A tryptophan on a beta strand, with hydrophobic and charged side chains around it, marks this site on the bacterial small ribosomal subunit protein bS6.

The target sequence is: MKAYEVLYIVKPTLDDEAREAVLDSIKNIITEAKGEVGEIDVWGSRKLAYPIEKFRDGVYTLVNFKADVEFPKELDRRLKISEDVIRHVIVAQEEN

The binder, an antibody Fv, starts as: VH: EVQLVQSGAEVKKPGSSVKVSCKASGGTFSIYIISWVRQAPGQGLEWMGGILIAIGEPNYAQKFQGRVTITADESTSTAYMELSSLRSEDTAVYYCARARVKIYTLELYSWGQGTLVTVSS VL: NFMLTQPHSVSESPGKTVTISCTRSSGSIEEYSMYWYQQRPGSAPTTVIYRNDKLPSGVPDRFSGSIDSSSNSASLTISGLKTEDEADYYCQSADDDPFTGVFGGGTKLTVL

Predicted starting complex, target first:
Amino acid sequence: MKAYEVLYIVKPTLDDEAREAVLDSIKNIITEAKGEVGEIDVWGSRKLAYPIEKFRDGVYTLVNFKADVEFPKELDRRLKISEDVIRHVIVAQEEN
Amino acid sequence: EVQLVQSGAEVKKPGSSVKVSCKASGGTFSIYIISWVRQAPGQGLEWMGGILIAIGEPNYAQKFQGRVTITADESTSTAYMELSSLRSEDTAVYYCARARVKIYTLELYSWGQGTLVTVSS
Amino acid sequence: NFMLTQPHSVSESPGKTVTISCTRSSGSIEEYSMYWYQQRPGSAPTTVIYRNDKLPSGVPDRFSGSIDSSSNSASLTISGLKTEDEADYYCQSADDDPFTGVFGGGTKLTVL
């Protein structure tokens, strides 16, 4: 398994329960693929450098995880079709 | 390993601007911040600001707010720092440094070679 | 907004132990990770301690870091001092904004 990061941004209009549901969904996608969820950093609402779908703010969350090299494509696909995730980026972490 | 390579030394006149580049190459890519840190001759390290490359969101130290602009070109893995209205006290070595994205921290773990900017009349 | 205060200089003999302090003026040192950088003359800084007390690969284990909540301070300790440890040392920390950072004023270590 290889180490990855996903940074995703959700609509600022989500309440705490809805934001938690998005995070739980991402964790479940990872664990269902036999991945390991690592550290999770929720940054709170931050101003976007430019608007996304008319939103000027977003709630950023960074998730570290380990998974097979094929899995990031599936996570990317799932996040692209999410109604609540307005931006995401997935990258492999640097290995020493 | 990721290497950070900065543009060459510059000599500038008071009142002008300077733009220093910082290109990341090699290594495995991750979500990261490029920070800019300067050091005047015989002085300590001074954080100027940084940018989250993936989204292009900069933050600046209050001292430099209004004079510094930090940008990134994700397609070339290059960050830029532009400092305007230069004064002689802006003479310094300007470093870029790569930081891991993590809340409540700024973890600088890779440094560029530095760019000497000399401001003289 | 906060400050990190370091002694301007420290000196000690080879083989001995030195401790460099770093005091945070506001915000709890327990909430924000402390970093330590070594800078030799003419060179870019390098990390010697990350996340309060961890050593990067390649840094000798005679370097150690700690924090003390009661004094709101961090310490860099170098044991078994070598002449090659003569350098400037900077502490660095952050606040609630993960894009920001603050350096201490730096400490010149002289090994005599």
């Amino acid at each position: 398994m290889k180490a990855y990061e996903v940074l995703y941004i959700v609509k600022p209009t989500l309440d705490d329960e809805a934001r938690e549901a998005v995070l739980d969904s991402i964790k479940n996608i990872i664990t269902e693929a036999k991945g390991e969820v690592g550290e999770i950093d929720v940054w709170g609402s931050r101003k976007l450098a430019y608007p996304i779908e008319k939103f000027r703010d977003g709630v950023y969350t960074l998730v570290n995880f380990k998974a097979d090299v094929e899995f990031p494509k599936e996570l990317d696909r799932r996040l692209k079709i999410s109604e609540d995730v307005i931006r995401h980026v997935i990258v492999a972490q640097e290995e020493n | 390993e990721v290497q950070l390579v900065q543009s060459g030394a510059e000599v500038k006149k008071p009142g002008s601007s300077v733009k220093v580049s910082c290109k990341a190459s090699g290594g495995t890519f991750s979500i990261y911040i490029i920070s800019w840190v300067r050091q005047a001759p015989g002085q300590g390290l001074e954080w100027m600001g940084g940018i989250l490359i993936a989204i292009g969101e900069p933050n600046y130290a209050q001292k430099f707010q209004g004079r510094v602009t930090i940008t990134a070109d994700e397609s070339t893995s290059t960050a830029y720092m532009e400092l305007s209205s230069l004064r002689s006290e802006d003479t310094a070595v300007y470093y870029c440094a790569r930081a891991r994205v993590k809340i409540y921290t700024l973890e600088l773990y890779s440094w560029g070679q530095g760019t000497l900017v000399t401001v003289s009349s | 907004n906060f400050m990190l205060t370091q002694p301007h200089s420290v000196s000690e003999s080879p083989g001995k132990t030195v401790t460099i302090s770093c005091t945070r003026s506001s915000g709890s040192i327990e909430e924000y990770s402390m970093y330590w950088y070594q800078q030799r003359p003419g060179s870019a800084p390098t990390t010697v301690i990350y996340r309060n007390d961890k050593l990067p690969s390649g840094v000798p284990d005679r370097f150690s870091g700690s924090i003390d909540s009661s004094s709101n301070s961090a310490s860099l300790t170098i044991s078994g001092l070598k002449t090659e440890d003569e350098a400037d040392y900077y502490c660095q920390s952050a606040d609630d904004d993960p894009f920001t950072g603050v350096f201490g004023g730096g400490t010149k270590l002289t090994v005599l």

All structures and binding effects here are predicted by computation, and none is measured in a laboratory. Numbering runs sequentially along each chain. Binder residues are marked heavy or light, and unmarked residues are the target's.

Are heavy R100I and Y109D, taken together, beneficial, detrimental or neutral? Neutral, by prediction, so the starting sequence remains the working design. In CDR-H3, heavy Arg100 has no steady partner and heavy Tyr109 only grazes the target's Glu94. Neither replacement engages the target, and new packing elsewhere, against Arg46, Leu48 and Ala49, brings no net gain.

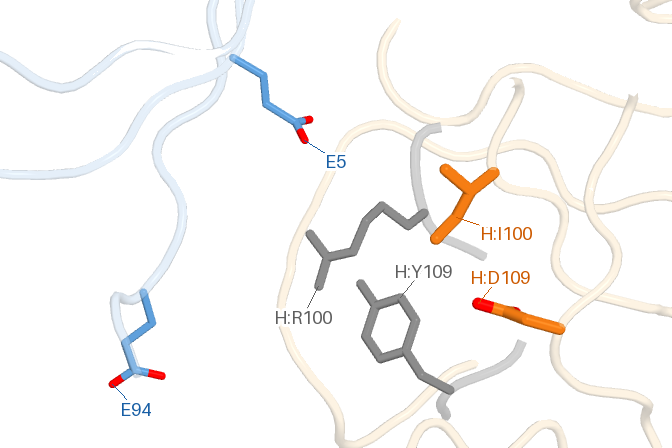
Heavy R100I and Y109D with Glu5 and Glu94, showing old side chains in gray, new ones in orange and target residues in blue. Here and below, any dashes link polar atoms that lie close in one sampled model; only those that persist from model to model count as bonds in the text.

Might heavy E57D with Y109W make a weaker binder? Not weaker, just equivalent in the model, and neither is kept. Shortening heavy Glu57 in CDR-H2 gives up its salt bridge to Arg46 and hydrogen bond to Tyr60, while heavy Trp109 still only brushes Glu94. Those bonds seem dispensable here, perhaps because aspartate preserves the charge.

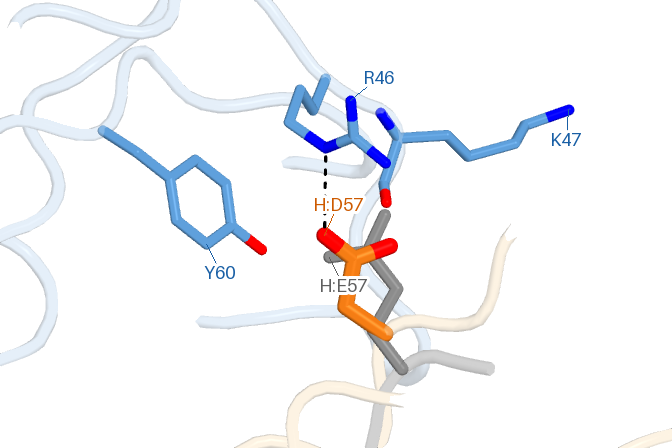
Heavy E57D with the target's Arg46, Lys47 and Tyr60.

Are heavy T28L and L52E likely to make the binder stickier? No, likely less sticky, and both are dropped. Heavy Thr28 in CDR-H1 rests against Glu94 and heavy Leu52 in CDR-H2 against Trp43, but the candidate cannot be placed reliably. A carboxylate is plausibly a poor partner for the indole ring, though either mutation could be responsible.

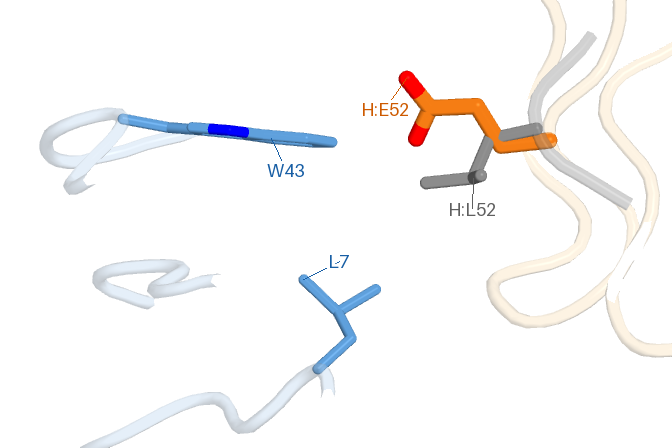
Heavy L52E, overlaid on the earlier pose, with Leu7 and Trp43.

What do heavy I31H and K102Y do to the interaction? They are predicted to loosen it and are discarded. Heavy Ile31 in CDR-H1 nestles among Leu7, Val89 and Val91, its backbone bonded to Glu5, while heavy Lys102 in CDR-H3 pairs with Glu39. The new geometry is uncertain, but a polar ring in that hydrophobic patch and a lost charge could both hurt.

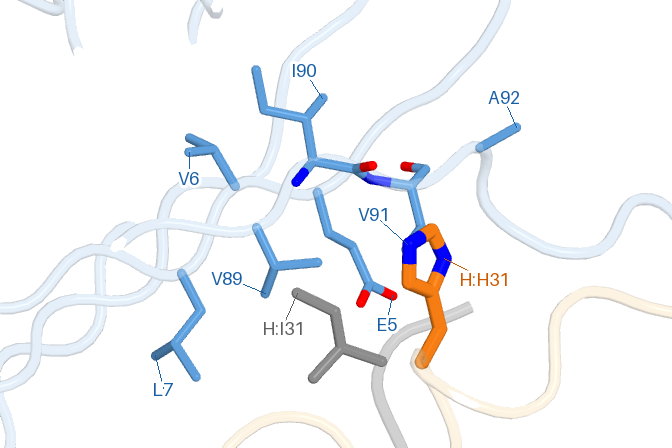
Heavy I31H, overlaid on the earlier pose, with Glu5, Leu7, Val89 and Val91.

Is heavy F29Y with S30D helpful, harmful or neutral? Harmful, as computed, so the working design stands. The original CDR-H1 residues only skim Val91 and Ala92, and no dependable structure emerges for their replacements. Heavy Ser30 also lies near Glu5, which might repel an aspartate.

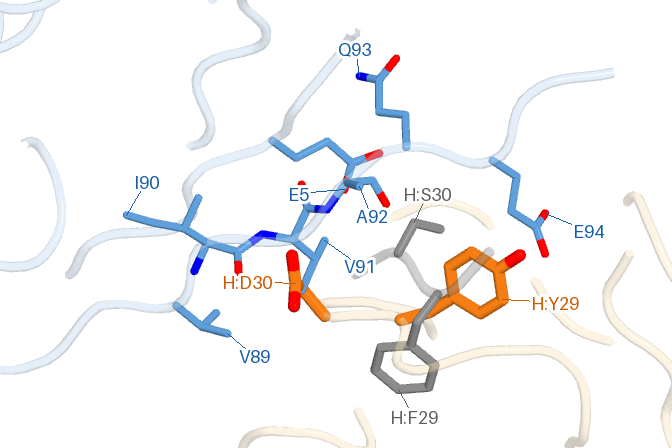
Heavy F29Y and S30D, overlaid on the earlier pose, with Glu5, Val91 and Ala92.

Would heavy L52R with light D97I weaken binding? Yes, the prediction is a weaker binder, which is set aside. One mutation puts a charge where leucine meets Trp43, and the other removes the CDR-L3 acid that pairs with Arg46. Without a trustworthy pose or separate tests, either remains a possible cause.

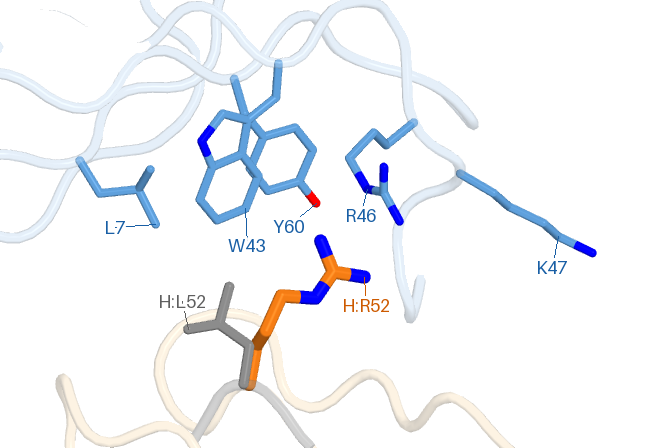
Heavy L52R, overlaid on the earlier pose, with Trp43, Arg46 and Tyr60.

Should heavy T28K alone make the binder stickier? No, it is expected to be less sticky, and threonine stays. Lysine looks attractive beside Glu94, which the threonine touches, yet the candidate finds no clear placement. This position may need a compact side chain more than a complementary charge.

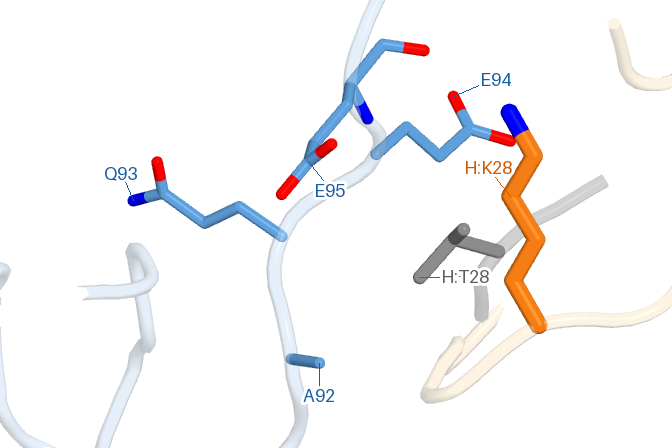
Heavy T28K, overlaid on the earlier pose, with Glu94 and Glu95.

How do heavy T28Y and I31H affect the interaction? They loosen it in the model and are not retained. Rings replace both the threonine against Glu94 and the isoleucine in the hydrophobic patch. Poor fit is a reasonable guess, although the new contacts cannot be established.

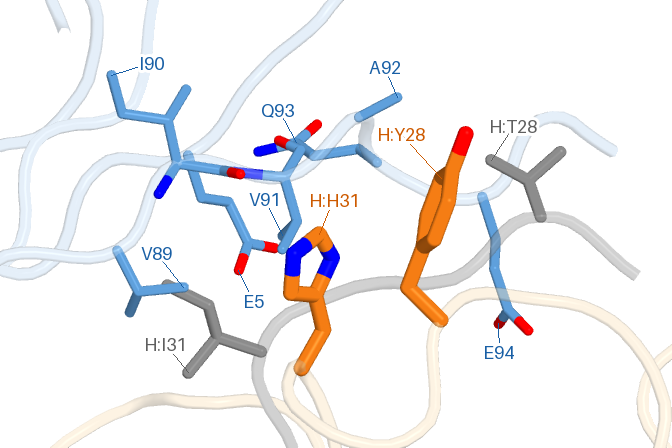
Heavy T28Y and I31H, overlaid on the earlier pose, with Glu5, Val91 and Glu94.

Which word suits heavy I103K: beneficial, detrimental or neutral? Beneficial, by a large predicted margin, and this becomes the working design. The CDR-H3 isoleucine lies against Asp41 and Trp43, whereas lysine holds no lasting contact. Elsewhere, heavy Ile55 shifts from Tyr60 to Val89, heavy Glu57 meets Ala49, heavy Asn59 meets Arg46, and heavy Val101 leaves Leu62. The gain may reflect this resettling, or added positive charge near Glu39 and Asp41.

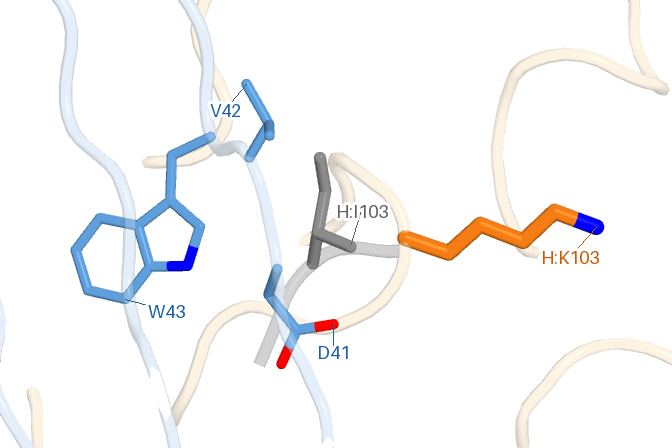
Heavy I103K with Asp41, Val42 and Trp43.

Could heavy R98F with light P98K make a weaker binder? Yes, far weaker by prediction, so neither is adopted. By now heavy Arg98 in CDR-H3 has no stable target partner, and light Pro98 in CDR-L3 only grazes Trp43. These contacts do not explain the loss, and the candidate's placement is uncertain. Both original residues may support loop shape.

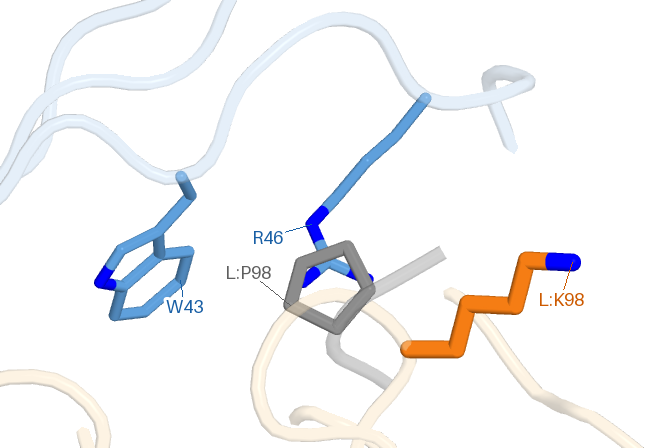
Light P98K with Trp43 and Arg46.

Is a stickier binder likely from heavy F29K and I55L? Yes, likely stickier, and both carry forward. Heavy position 29 trades a backbone hydrogen bond with Glu94 for packing against Val91 and Glu94, a setting that may suit lysine's long chain and charged tip. In CDR-H2, heavy Leu55 keeps isoleucine's backbone bond to Arg87 and its contact with Arg87 and Val89, while heavy Asn59 leaves Arg46. Neither mutation can be credited alone.

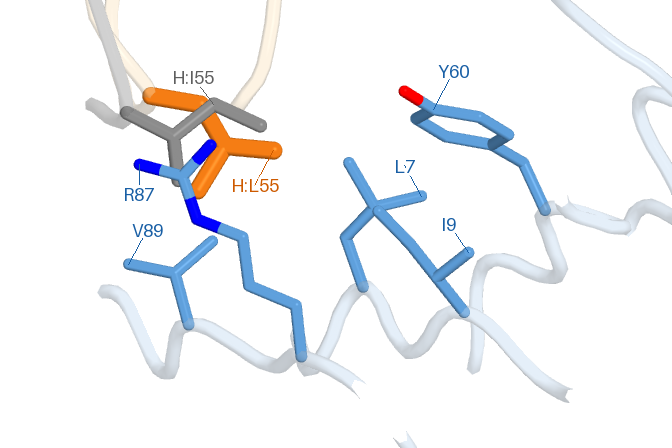
Heavy I55L with Tyr60, Arg87 and Val89.

What happens to the interaction with heavy I31P and K102R? It loosens greatly in the prediction, and the pair is rejected. No reliable pose results, but proline lacks an amide hydrogen and could disrupt the backbone bond from heavy Ile31 to Glu5. Arginine keeps the charge of heavy Lys102, yet may fit its salt bridges to Glu39 and Asp41 differently.

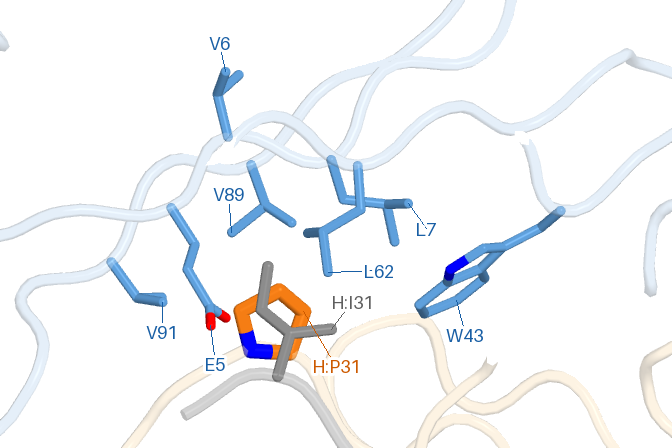
Heavy I31P with Glu5, Leu7, Leu62 and Val91.

Do heavy K29F and E57Y count as beneficial, detrimental or neutral? Strongly detrimental, as modelled, leaving the working design unchanged. The restored phenylalanine loses Glu94 and only skims Val91. Heavy Tyr57 touches Ala49 and Tyr60 but forfeits glutamate's salt bridges to Arg46 and Arg87 and its hydrogen bond to Tyr60. Unlike the earlier aspartate, it removes the charge, which may account for part of the loss.

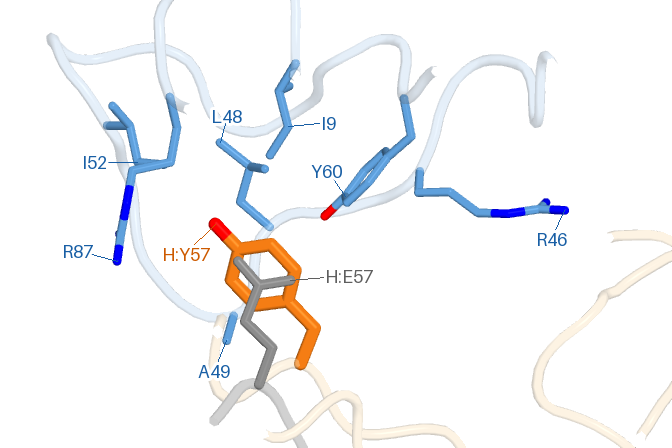
Heavy E57Y with Arg46, Ala49, Tyr60 and Arg87.

Does heavy I31T make this a weaker binder? Yes, it is computed to be weaker, so isoleucine remains. Threonine keeps the backbone bond to Glu5 and the Leu62 contact, and even adds a hydrogen bond to Glu5. However, it loses packing against Glu5, Leu7 and Val91, suggesting that filling this patch is worth more than the extra bond.

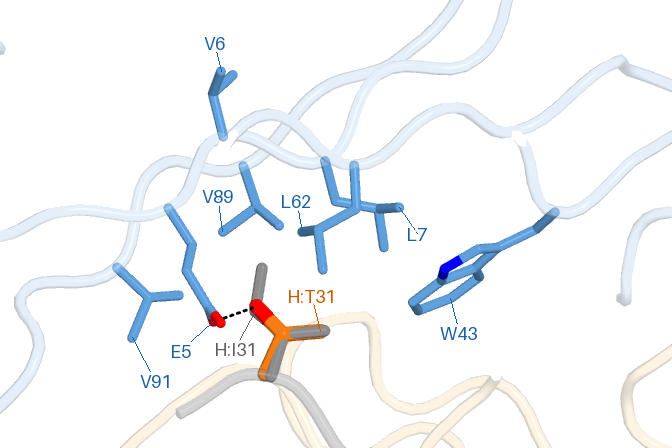
Heavy I31T with Glu5, Leu7, Leu62 and Val91.

Are light D96Y and F99G likely to add stickiness? No, binding is predicted to be unchanged, and neither CDR-L3 mutation is kept. Light position 96 only brushes Ser45 either way. Glycine gives up light Phe99's packing against Trp43 and Arg46, perhaps offset by a new backbone hydrogen bond between light Pro98 and Arg46.

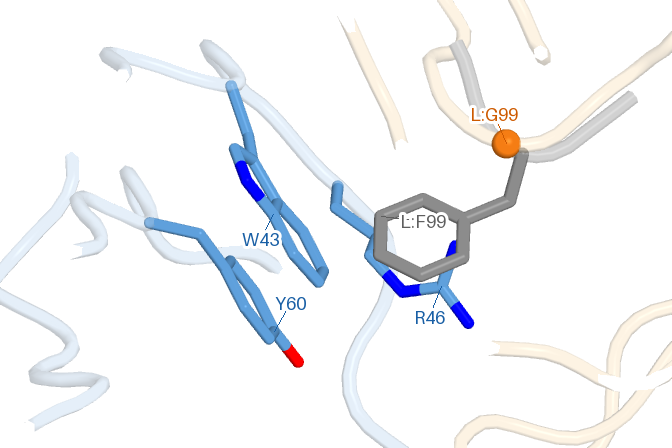
Light F99G with Trp43, Arg46 and Tyr60.

What do heavy S30R and A54N do to the interaction? They are predicted to tighten it, and both are kept. Where serine hardly reaches the target, heavy Arg30 lies along Glu5 and Gln93, plausibly helped by its positive charge. Heavy Asn54 in CDR-H2 retains alanine's contact with Val89. Heavy Ile31 gains Val6, heavy Val101 makes a backbone bond to Trp43, and light Phe99 reaches Tyr60, although heavy Glu57 loses its Arg46 salt bridge. The credit belongs to the pair.

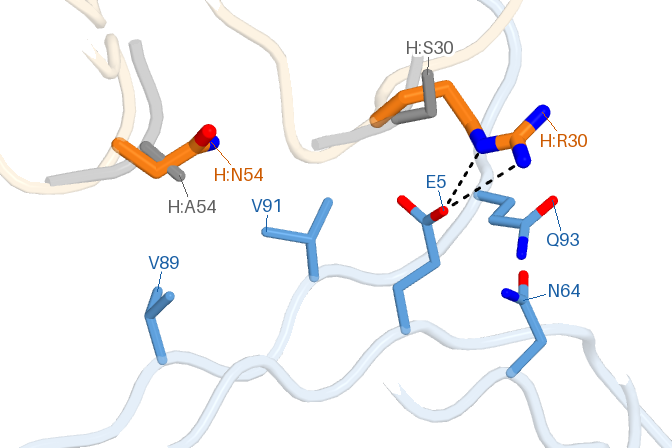
Heavy S30R and A54N with Glu5, Val89 and Gln93.

The best design combines heavy F29K, S30R, A54N, I55L and I103K, and is predicted to bind far better than the start, with a confidently modelled interface.

Its sequence is: VH: EVQLVQSGAEVKKPGSSVKVSCKASGGTKRIYIISWVRQAPGQGLEWMGGILINLGEPNYAQKFQGRVTITADESTSTAYMELSSLRSEDTAVYYCARARVKKYTLELYSWGQGTLVTVSS VL: NFMLTQPHSVSESPGKTVTISCTRSSGSIEEYSMYWYQQRPGSAPTTVIYRNDKLPSGVPDRFSGSIDSSSNSASLTISGLKTEDEADYYCQSADDDPFTGVFGGGTKLTVL

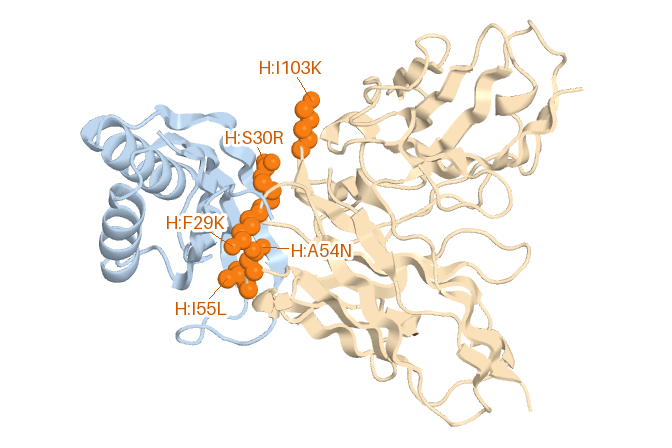
The final complex, with the target pale blue, the binder pale orange and the mutated side chains as orange spheres.

For this target, the predictions favor a hydrophobic center edged with complementary charges. Heavy Ile31 covers Leu7, Leu62 and Val91 while its backbone bonds to Glu5, heavy Leu52 and Val101 meet Trp43, and heavy Leu55 meets Val89. Around them, the favored design has basic residues at heavy 29 and 30 near Glu94 and Glu5, lysines at heavy 102 and 103 toward Glu39 and Asp41, and an acid at heavy 57 by Arg87. Heavy Lys103 is the only gain traced to a single mutation.

The predictions argue directly against threonine at heavy 31 and lysine at heavy 28, so neither an extra hydrogen bond nor a nearby opposite charge guarantees improvement. More tentatively, because the evidence comes from pairs, they disfavor charge at heavy 52, bulk at heavy 28, histidine or proline at heavy 31, losing the acid at heavy 57, and replacing heavy Arg98 and light Pro98 together.